Designing a nanobody against an SseB family protein

The site on this SseB family protein from Rhodanobacteraceae poses a mixed chemical problem. Its helices and strand carry hydrophobic side chains, while its loops present acidic residues and backbone polar groups. A binder has to cover the greasy parts without stripping water from polar atoms that it cannot pair.

The target sequence is: MELLGFDPENELERDIARAKEGKLSVEDLLKRIAESQVYVSSREEVKQDGSGFDPLLVGEPGSPLVAAFSSLSRPGLHRKMAEYVLQIKGRDFFRRLPPGYGVAVNPGYIAQLIISADAISGLKGV

The starting nanobody is: QVQLQESGGGLVQAGGSLRLSCTVSGRTFRFYPMGWFRQAAGKGREFVAAMVWSVGSTYHTDSVKGRFTISKDSAKNTMYLQMNSLKPEDTAVYYCAHVGPLRIGGPNEGYINWGQGTQVTVSS

This is the structural model for those sequences.
Amino acid sequence: MELLGFDPENELERDIARAKEGKLSVEDLLKRIAESQVYVSSREEVKQDGSGFDPLLVGEPGSPLVAAFSSLSRPGLHRKMAEYVLQIKGRDFFRRLPPGYGVAVNPGYIAQLIISADAISGLKGV
Amino acid sequence: QVQLQESGGGLVQAGGSLRLSCTVSGRTFRFYPMGWFRQAAGKGREFVAAMVWSVGSTYHTDSVKGRFTISKDSAKNTMYLQMNSLKPEDTAVYYCAHVGPLRIGGPNEGYINWGQGTQVTVSS
Repeated sequence: MELLGFDPENELERDIARAKEGKLSVEDLLKRIAESQVYVSSREEVKQDGSGFDPLLVGEPGSPLVAAFSSLSRPGLHRKMAEYVLQIKGRDFFRRLPPGYGVAVNPGYIAQLIISADAISGLKGV
Repeated sequence: QVQLQESGGGLVQAGGSLRLSCTVSGRTFRFYPMGWFRQAAGKGREFVAAMVWSVGSTYHTDSVKGRFTISKDSAKNTMYLQMNSLKPEDTAVYYCAHVGPLRIGGPNEGYINWGQGTQVTVSS
């Protein structure tokens, strides 16, 4: 299956493609995301002390998902909704999520994936 | 489930125009990609055009850029493909498609939902 509008630009994106093809388990993909740099859209400028971080939320009412991206080029798809980008290691991002929040990686791309809040909690060792 | 219904195919002379429609119903994640693919006889299915519904961003394959325009009518929950300056090589079955996300920690919907297809035939 060709990844519509998504030519892999780095190793994480190649792993996402492999998982979509069934060649990498989703559990292993989650671990690889945790070890990778991710790009999180913010509606406000993020200051050096972390203040101003206002992540782009997607998903259904009652099931909030924070939008994150696998490379610097990807947030541009949604620039009208969130102009700023925070680069952060996946595991550090997951540690900072409030309870009950999931993540949508690459929303709007065929390579998109959703990480449930429960799966993120499992990574944190609860 | 997402359900997709194409319409608007037919026979048209080279140089002519045709507009395809895809009506979408059922549960959707608003950031899911949607688009058009086509399959000529004896060939694989190829990408034509796509959009992100909520933000309106669009992508077109090189062979149709400038001739085909993807659009939507949110009130009718319908995606369109306007095809202008049609060529015989555009002859194919056209499919609309909706891609569900790969899920980690939930029900997995990691496959493309296809419509039934609509035939476009361009005569010389």

All structures and changes in binding here are computed, not measured. Numbering is sequential along each chain, not an antibody scheme. Each trial makes replacements in the parent, the best binder so far. The first parent has no reliably modelled position on the target.

The first trial is R103→L in CDR3, and its predicted effect is weaker binding. A long, charged side chain becomes a hydrophobic one, but neither version docks reliably, so contacts cannot explain the loss.

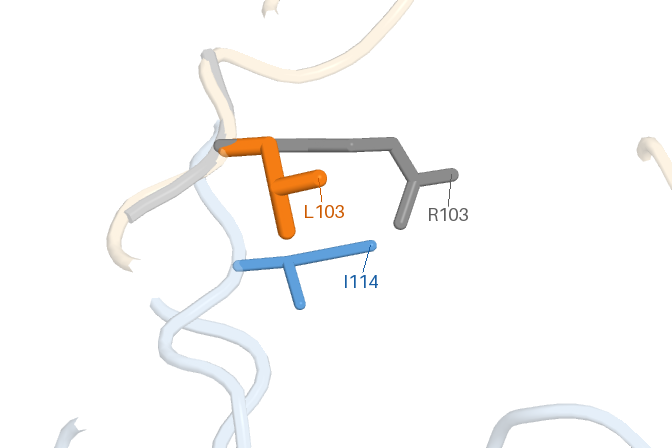
R103→L near target I114, with the old side chain in gray, the new in orange and target residues in blue. The close-ups each come from a single predicted structure, whose polar contacts are dashed; only those that persist from model to model count as bonds in the text.

The P101→L/G105→F variant's affinity is estimated to be lower than the parent's. CDR3 gives up both a rigid proline and a flexible glycine for bulky hydrophobes. The placement remains uncertain, and the two effects cannot be separated.

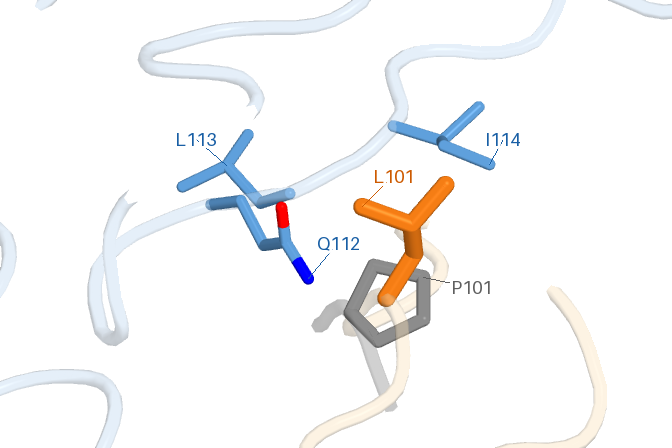
P101→L with target Q112, L113 and I114.

For M34→I in CDR1, the prediction is better binding. Isoleucine makes no lasting contact with the target, yet the binder now docks in a defined way. This position usually faces the nanobody core, so a stiffer, branched side chain may steady the loop from beneath. The variant becomes the parent.

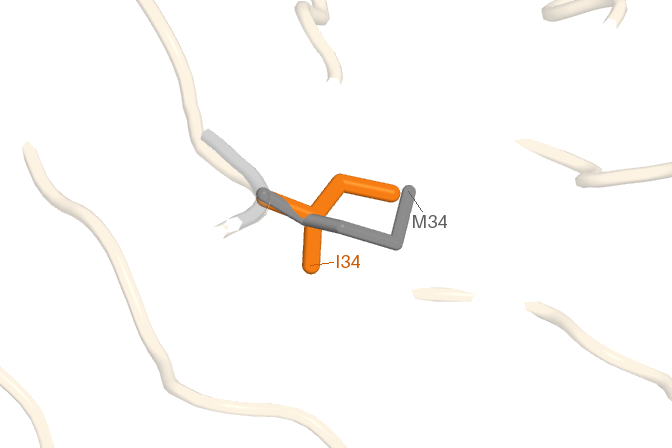
M34→I, with no target residue close enough to draw.

The G105→A replacement is predicted to reduce affinity. The glycine backbone hydrogen-bonds to target S116, and with alanine the docking becomes uncertain. Perhaps the loop needs a conformation that glycine adopts more easily, or lacks room for a methyl group.

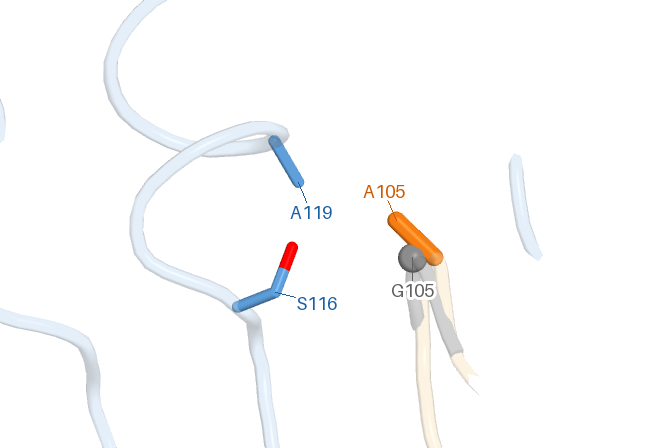
G105→A with target S116 and A119.

With S57→D/R103→G, binding is expected to get weaker. In the parent, S57 of CDR2 grazes target L77 and R103 rests against target I114; the variant has no dependable placement. Either a charge beside leucine or the loss of arginine's side chain could be responsible.

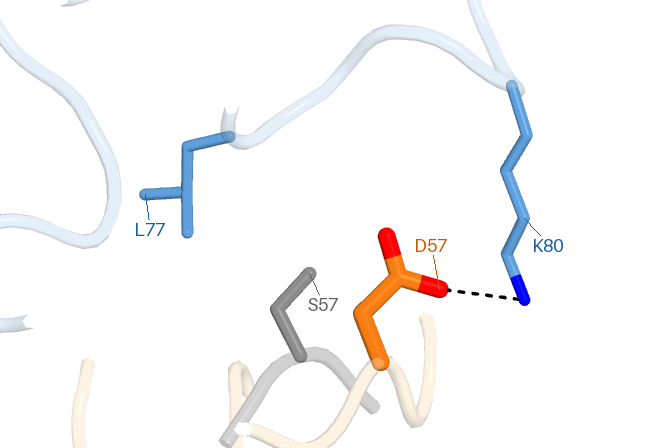
S57→D with target L77 and K80.

The R103→A variant is also estimated to bind less tightly than the parent. Arginine's contact with target I114 again gives way to uncertain docking. Its long hydrocarbon stem may cover that isoleucine, although leucine's earlier result suggests that hydrophobicity alone is insufficient.

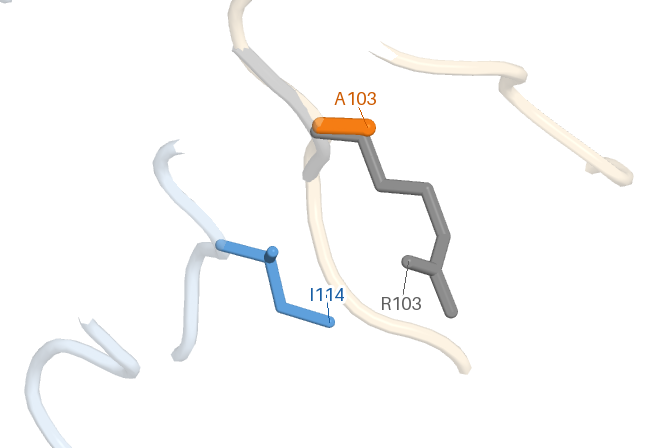
R103→A with target I114.

For F29→Y/V55→T, the prediction is much better binding. In CDR1, F29 lies against target L65, Q112 and I114, whereas Y29 only brushes target E60. In CDR2, V55 grazes target L77, H78 and M81, and T55 just M81. Meanwhile framework F37 gains target E2, and framework F47 trades target L4 for G5 and I110.

Both replacements add a hydroxyl, which tolerates water, and the binder may settle differently as a result. Neither can take the credit alone, and both are carried forward.

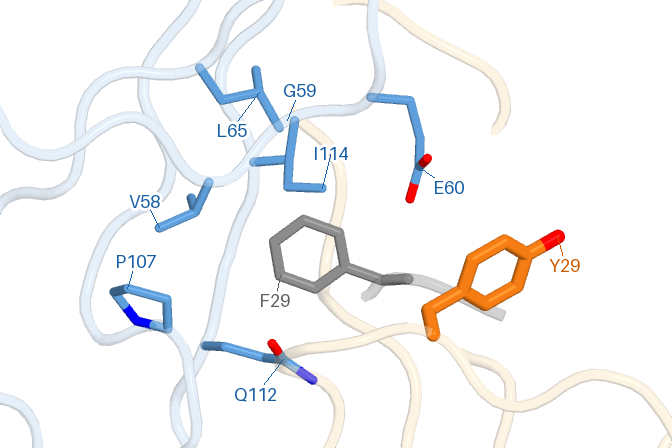
F29→Y with target residues including E60, L65, Q112 and I114.

Y59→N in CDR2 is expected to reduce affinity sharply. Tyrosine lies against target G5, L77, G108 and Y109 and hydrogen-bonds to the backbone of target G108 and I110. Asparagine manages only a hydrogen bond to the target's G5 backbone. It seems too short to replace either the ring's coverage or the hydroxyl's reach.

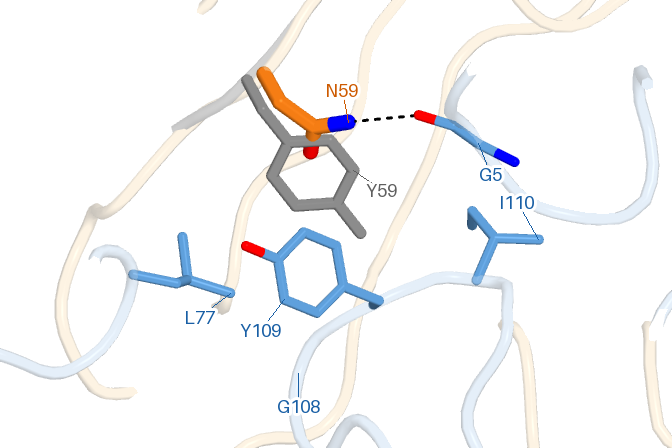
Y59→N with target G5, L77, G108, Y109 and I110.

The modelled effect of V52→Y in CDR2 is far weaker binding. Valine fits against target L77 and G108, while the tyrosine variant has no trustworthy placement. The space probably cannot take an aromatic ring.

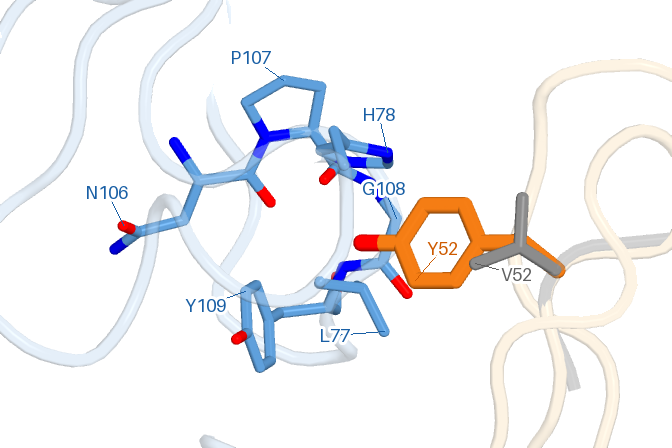
V52→Y laid onto the earlier design's pose, with target residues including L77, H78 and G108.

The V99→L variant's estimated affinity is far below the parent's. This CDR3 position keeps its contact with target I110 and adds a backbone hydrogen bond to target Q112. Binder L102 also gains target L113, while binder Y59 loses target G5. These contacts do not explain so large a drop.

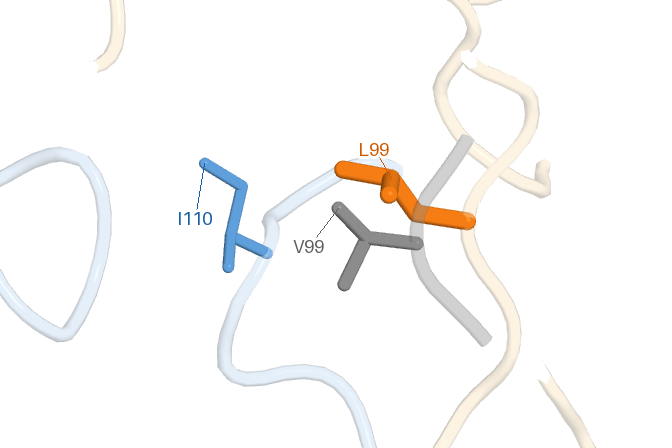
V99→L with target I110.

For V99→M, the computed outlook is likewise much worse binding. Methionine also keeps target I110 and adds the backbone bond to Q112. Binder F37 loses target E2, and binder D62 moves away from the like-charged target D7. Since both longer side chains fare badly, valine's compact, beta-branched shape may be what suits the base of CDR3.

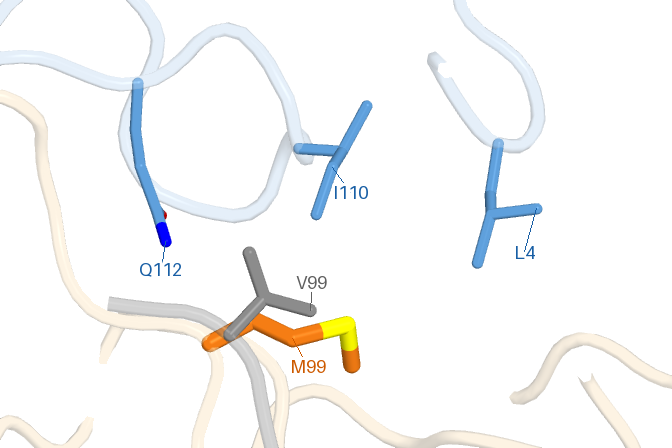
V99→M with target L4, I110 and Q112.

The G106→S replacement in CDR3 is predicted to enhance affinity. Neither residue touches the target consistently, but binder L102 gains contact with target L113. Serine may restrict the loop toward its bound shape, an indirect effect. This variant becomes the parent.

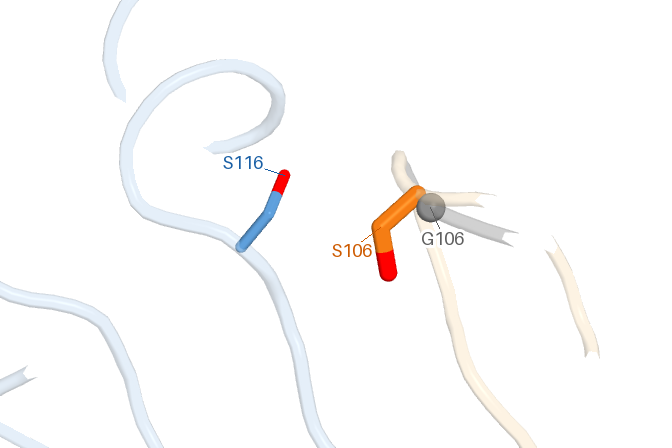
G106→S with target S116.

With I104→L in CDR3, predicted binding gets much weaker. Isoleucine nestles against target V26, L29, L30 and I115 and pairs its backbone with target I114 and S116. Leucine keeps all of this and adds target L113, though binder Y32 loses target Q112. The contacts hardly account for the loss, but isoleucine's branching may better suit the patch and the extended backbone.

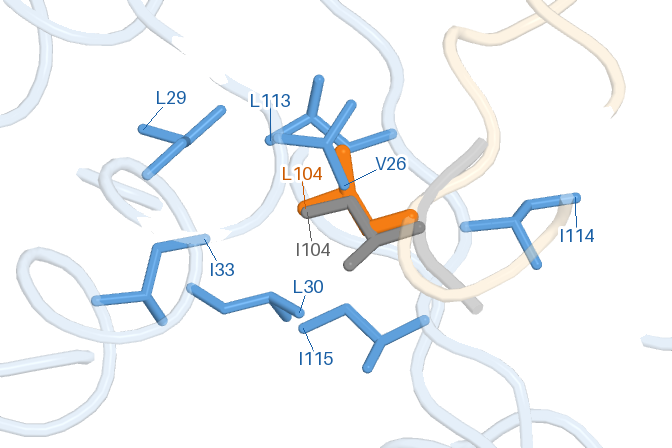
I104→L with target residues including V26, L29, L30, L113 and I115.

The affinity of R30→Y/I104→T is estimated to be far lower than the parent's. R30 in CDR1 only skims target L57 and E60, while I104 sits in the hydrophobic patch, and the variant no longer docks reliably. Threonine keeps the branching but is smaller and polar, a plausible cause, although the tyrosine may contribute.

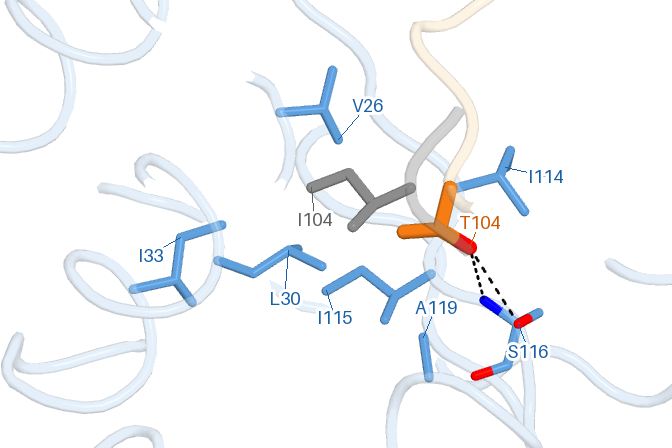
I104→T with target residues including V26, L30, I33 and I115.

For Y59→I, much worse binding is expected. Tyrosine's contacts with target L77, G108 and Y109 vanish along with its hydrogen bonds, and isoleucine finds no steady partner. Binder F37 also loses target I110, and binder D62 leaves target D7. Taken with asparagine, this suggests that neither polarity nor hydrophobicity alone can stand in for tyrosine.

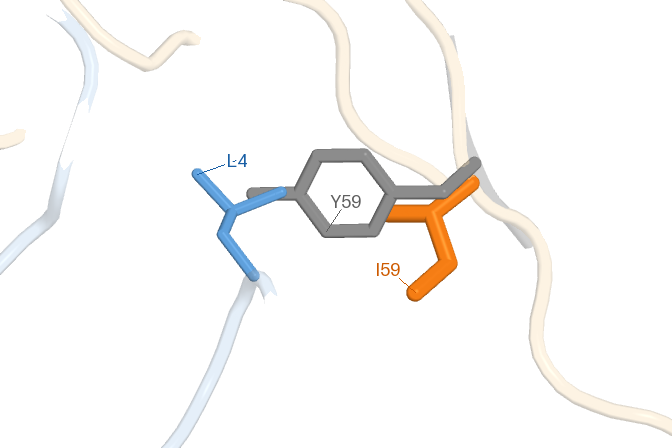
Y59→I with target L4, the old binder laid onto the new pose.

The Y29→W replacement is computed to reduce affinity. Tyrosine by now rests against target E60, and tryptophan does the same. The larger ring finds no new partner, and the contacts leave the loss unexplained.

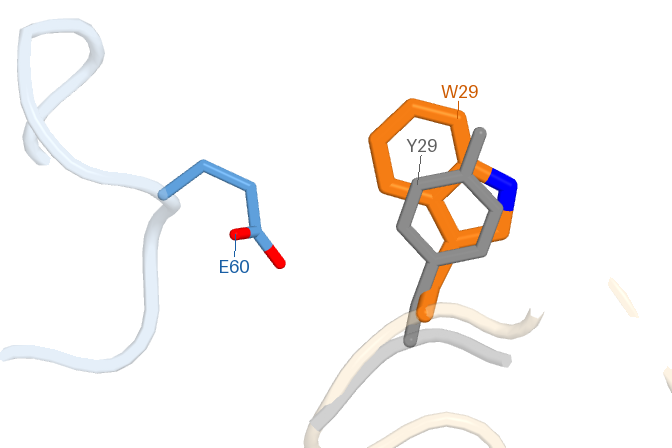
Y29→W with target E60.

The predicted effect of V52→P is much weaker binding. Where valine meets target L77 and G108, proline only grazes G108, and binder S57 loses its hydrogen bond to the target's L77 backbone. Proline may distort CDR2, so this position appears sensitive to shape as well as bulk.

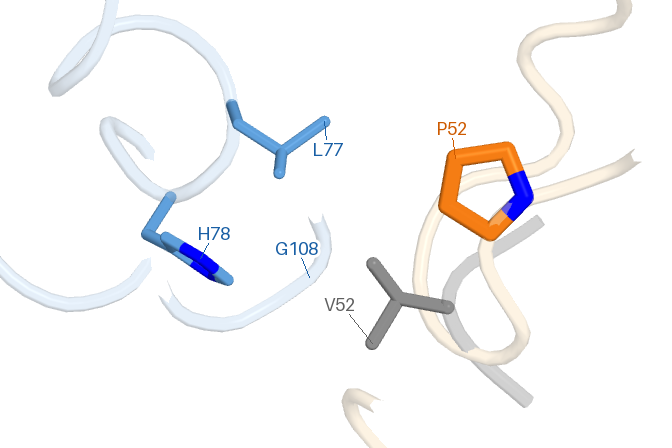
V52→P with target L77, H78 and G108.

The F31→I variant is estimated to bind more weakly than the parent. This CDR1 phenylalanine touches target V58, H78 and M81. Isoleucine keeps V58 and the backbone hydrogen bond to target G108, but trades H78 and M81 for target Q112, which binder Y32 loses. The ring's reach to those helical residues probably matters.

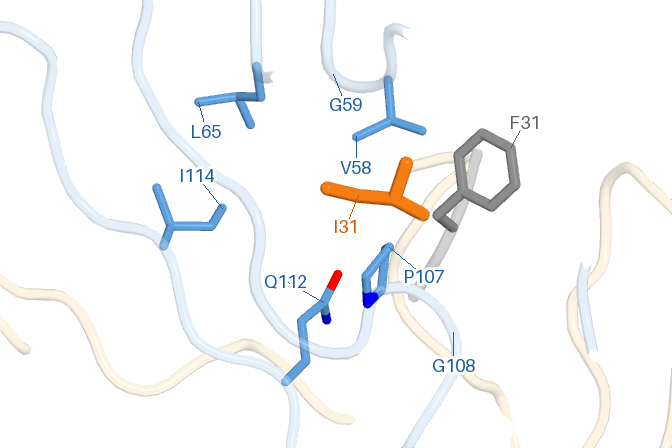
F31→I with target residues including V58, G108 and Q112.

The best design overall carries F29→Y/M34→I/V55→T/G106→S. It has a confidently modelled interface and is predicted to bind far better than the start.

Its sequence is: QVQLQESGGGLVQAGGSLRLSCTVSGRTYRFYPIGWFRQAAGKGREFVAAMVWSTGSTYHTDSVKGRFTISKDSAKNTMYLQMNSLKPEDTAVYYCAHVGPLRIGSPNEGYINWGQGTQVTVSS

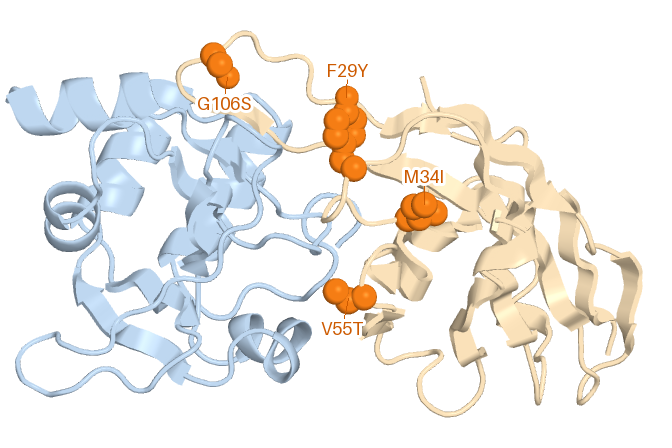
The final complex, with the target pale blue, the binder pale orange and the side chains that differ from the start as orange spheres.

The predictions favor a CDR3 that runs along the target's Q112 to S116 stretch, held by backbone hydrogen bonds from binder L102, I104 and G105. Binder L102 also covers target A19, K20, V26 and L113. The patch formed by target V26, L29, L30 and I115 prefers isoleucine at binder position 104, and arginine at 103 and glycine at 105 are best kept.

Around the target's G108 to I110 loop and nearby helical residues, the predictions favor tyrosine at binder position 59, phenylalanine at 31 and compact valines at 52 and 99, supported by P33 and framework F37 and F47. At the margins they favor Y29 and T55 together, and behind the interface I34 and S106.

What they disfavor is extra bulk at binder positions 29, 52 and 99, proline at 52, and removal of the rings at 31 and 59. An added contact is not enough to justify a replacement, since even swapping isoleucine for leucine can be costly in these models.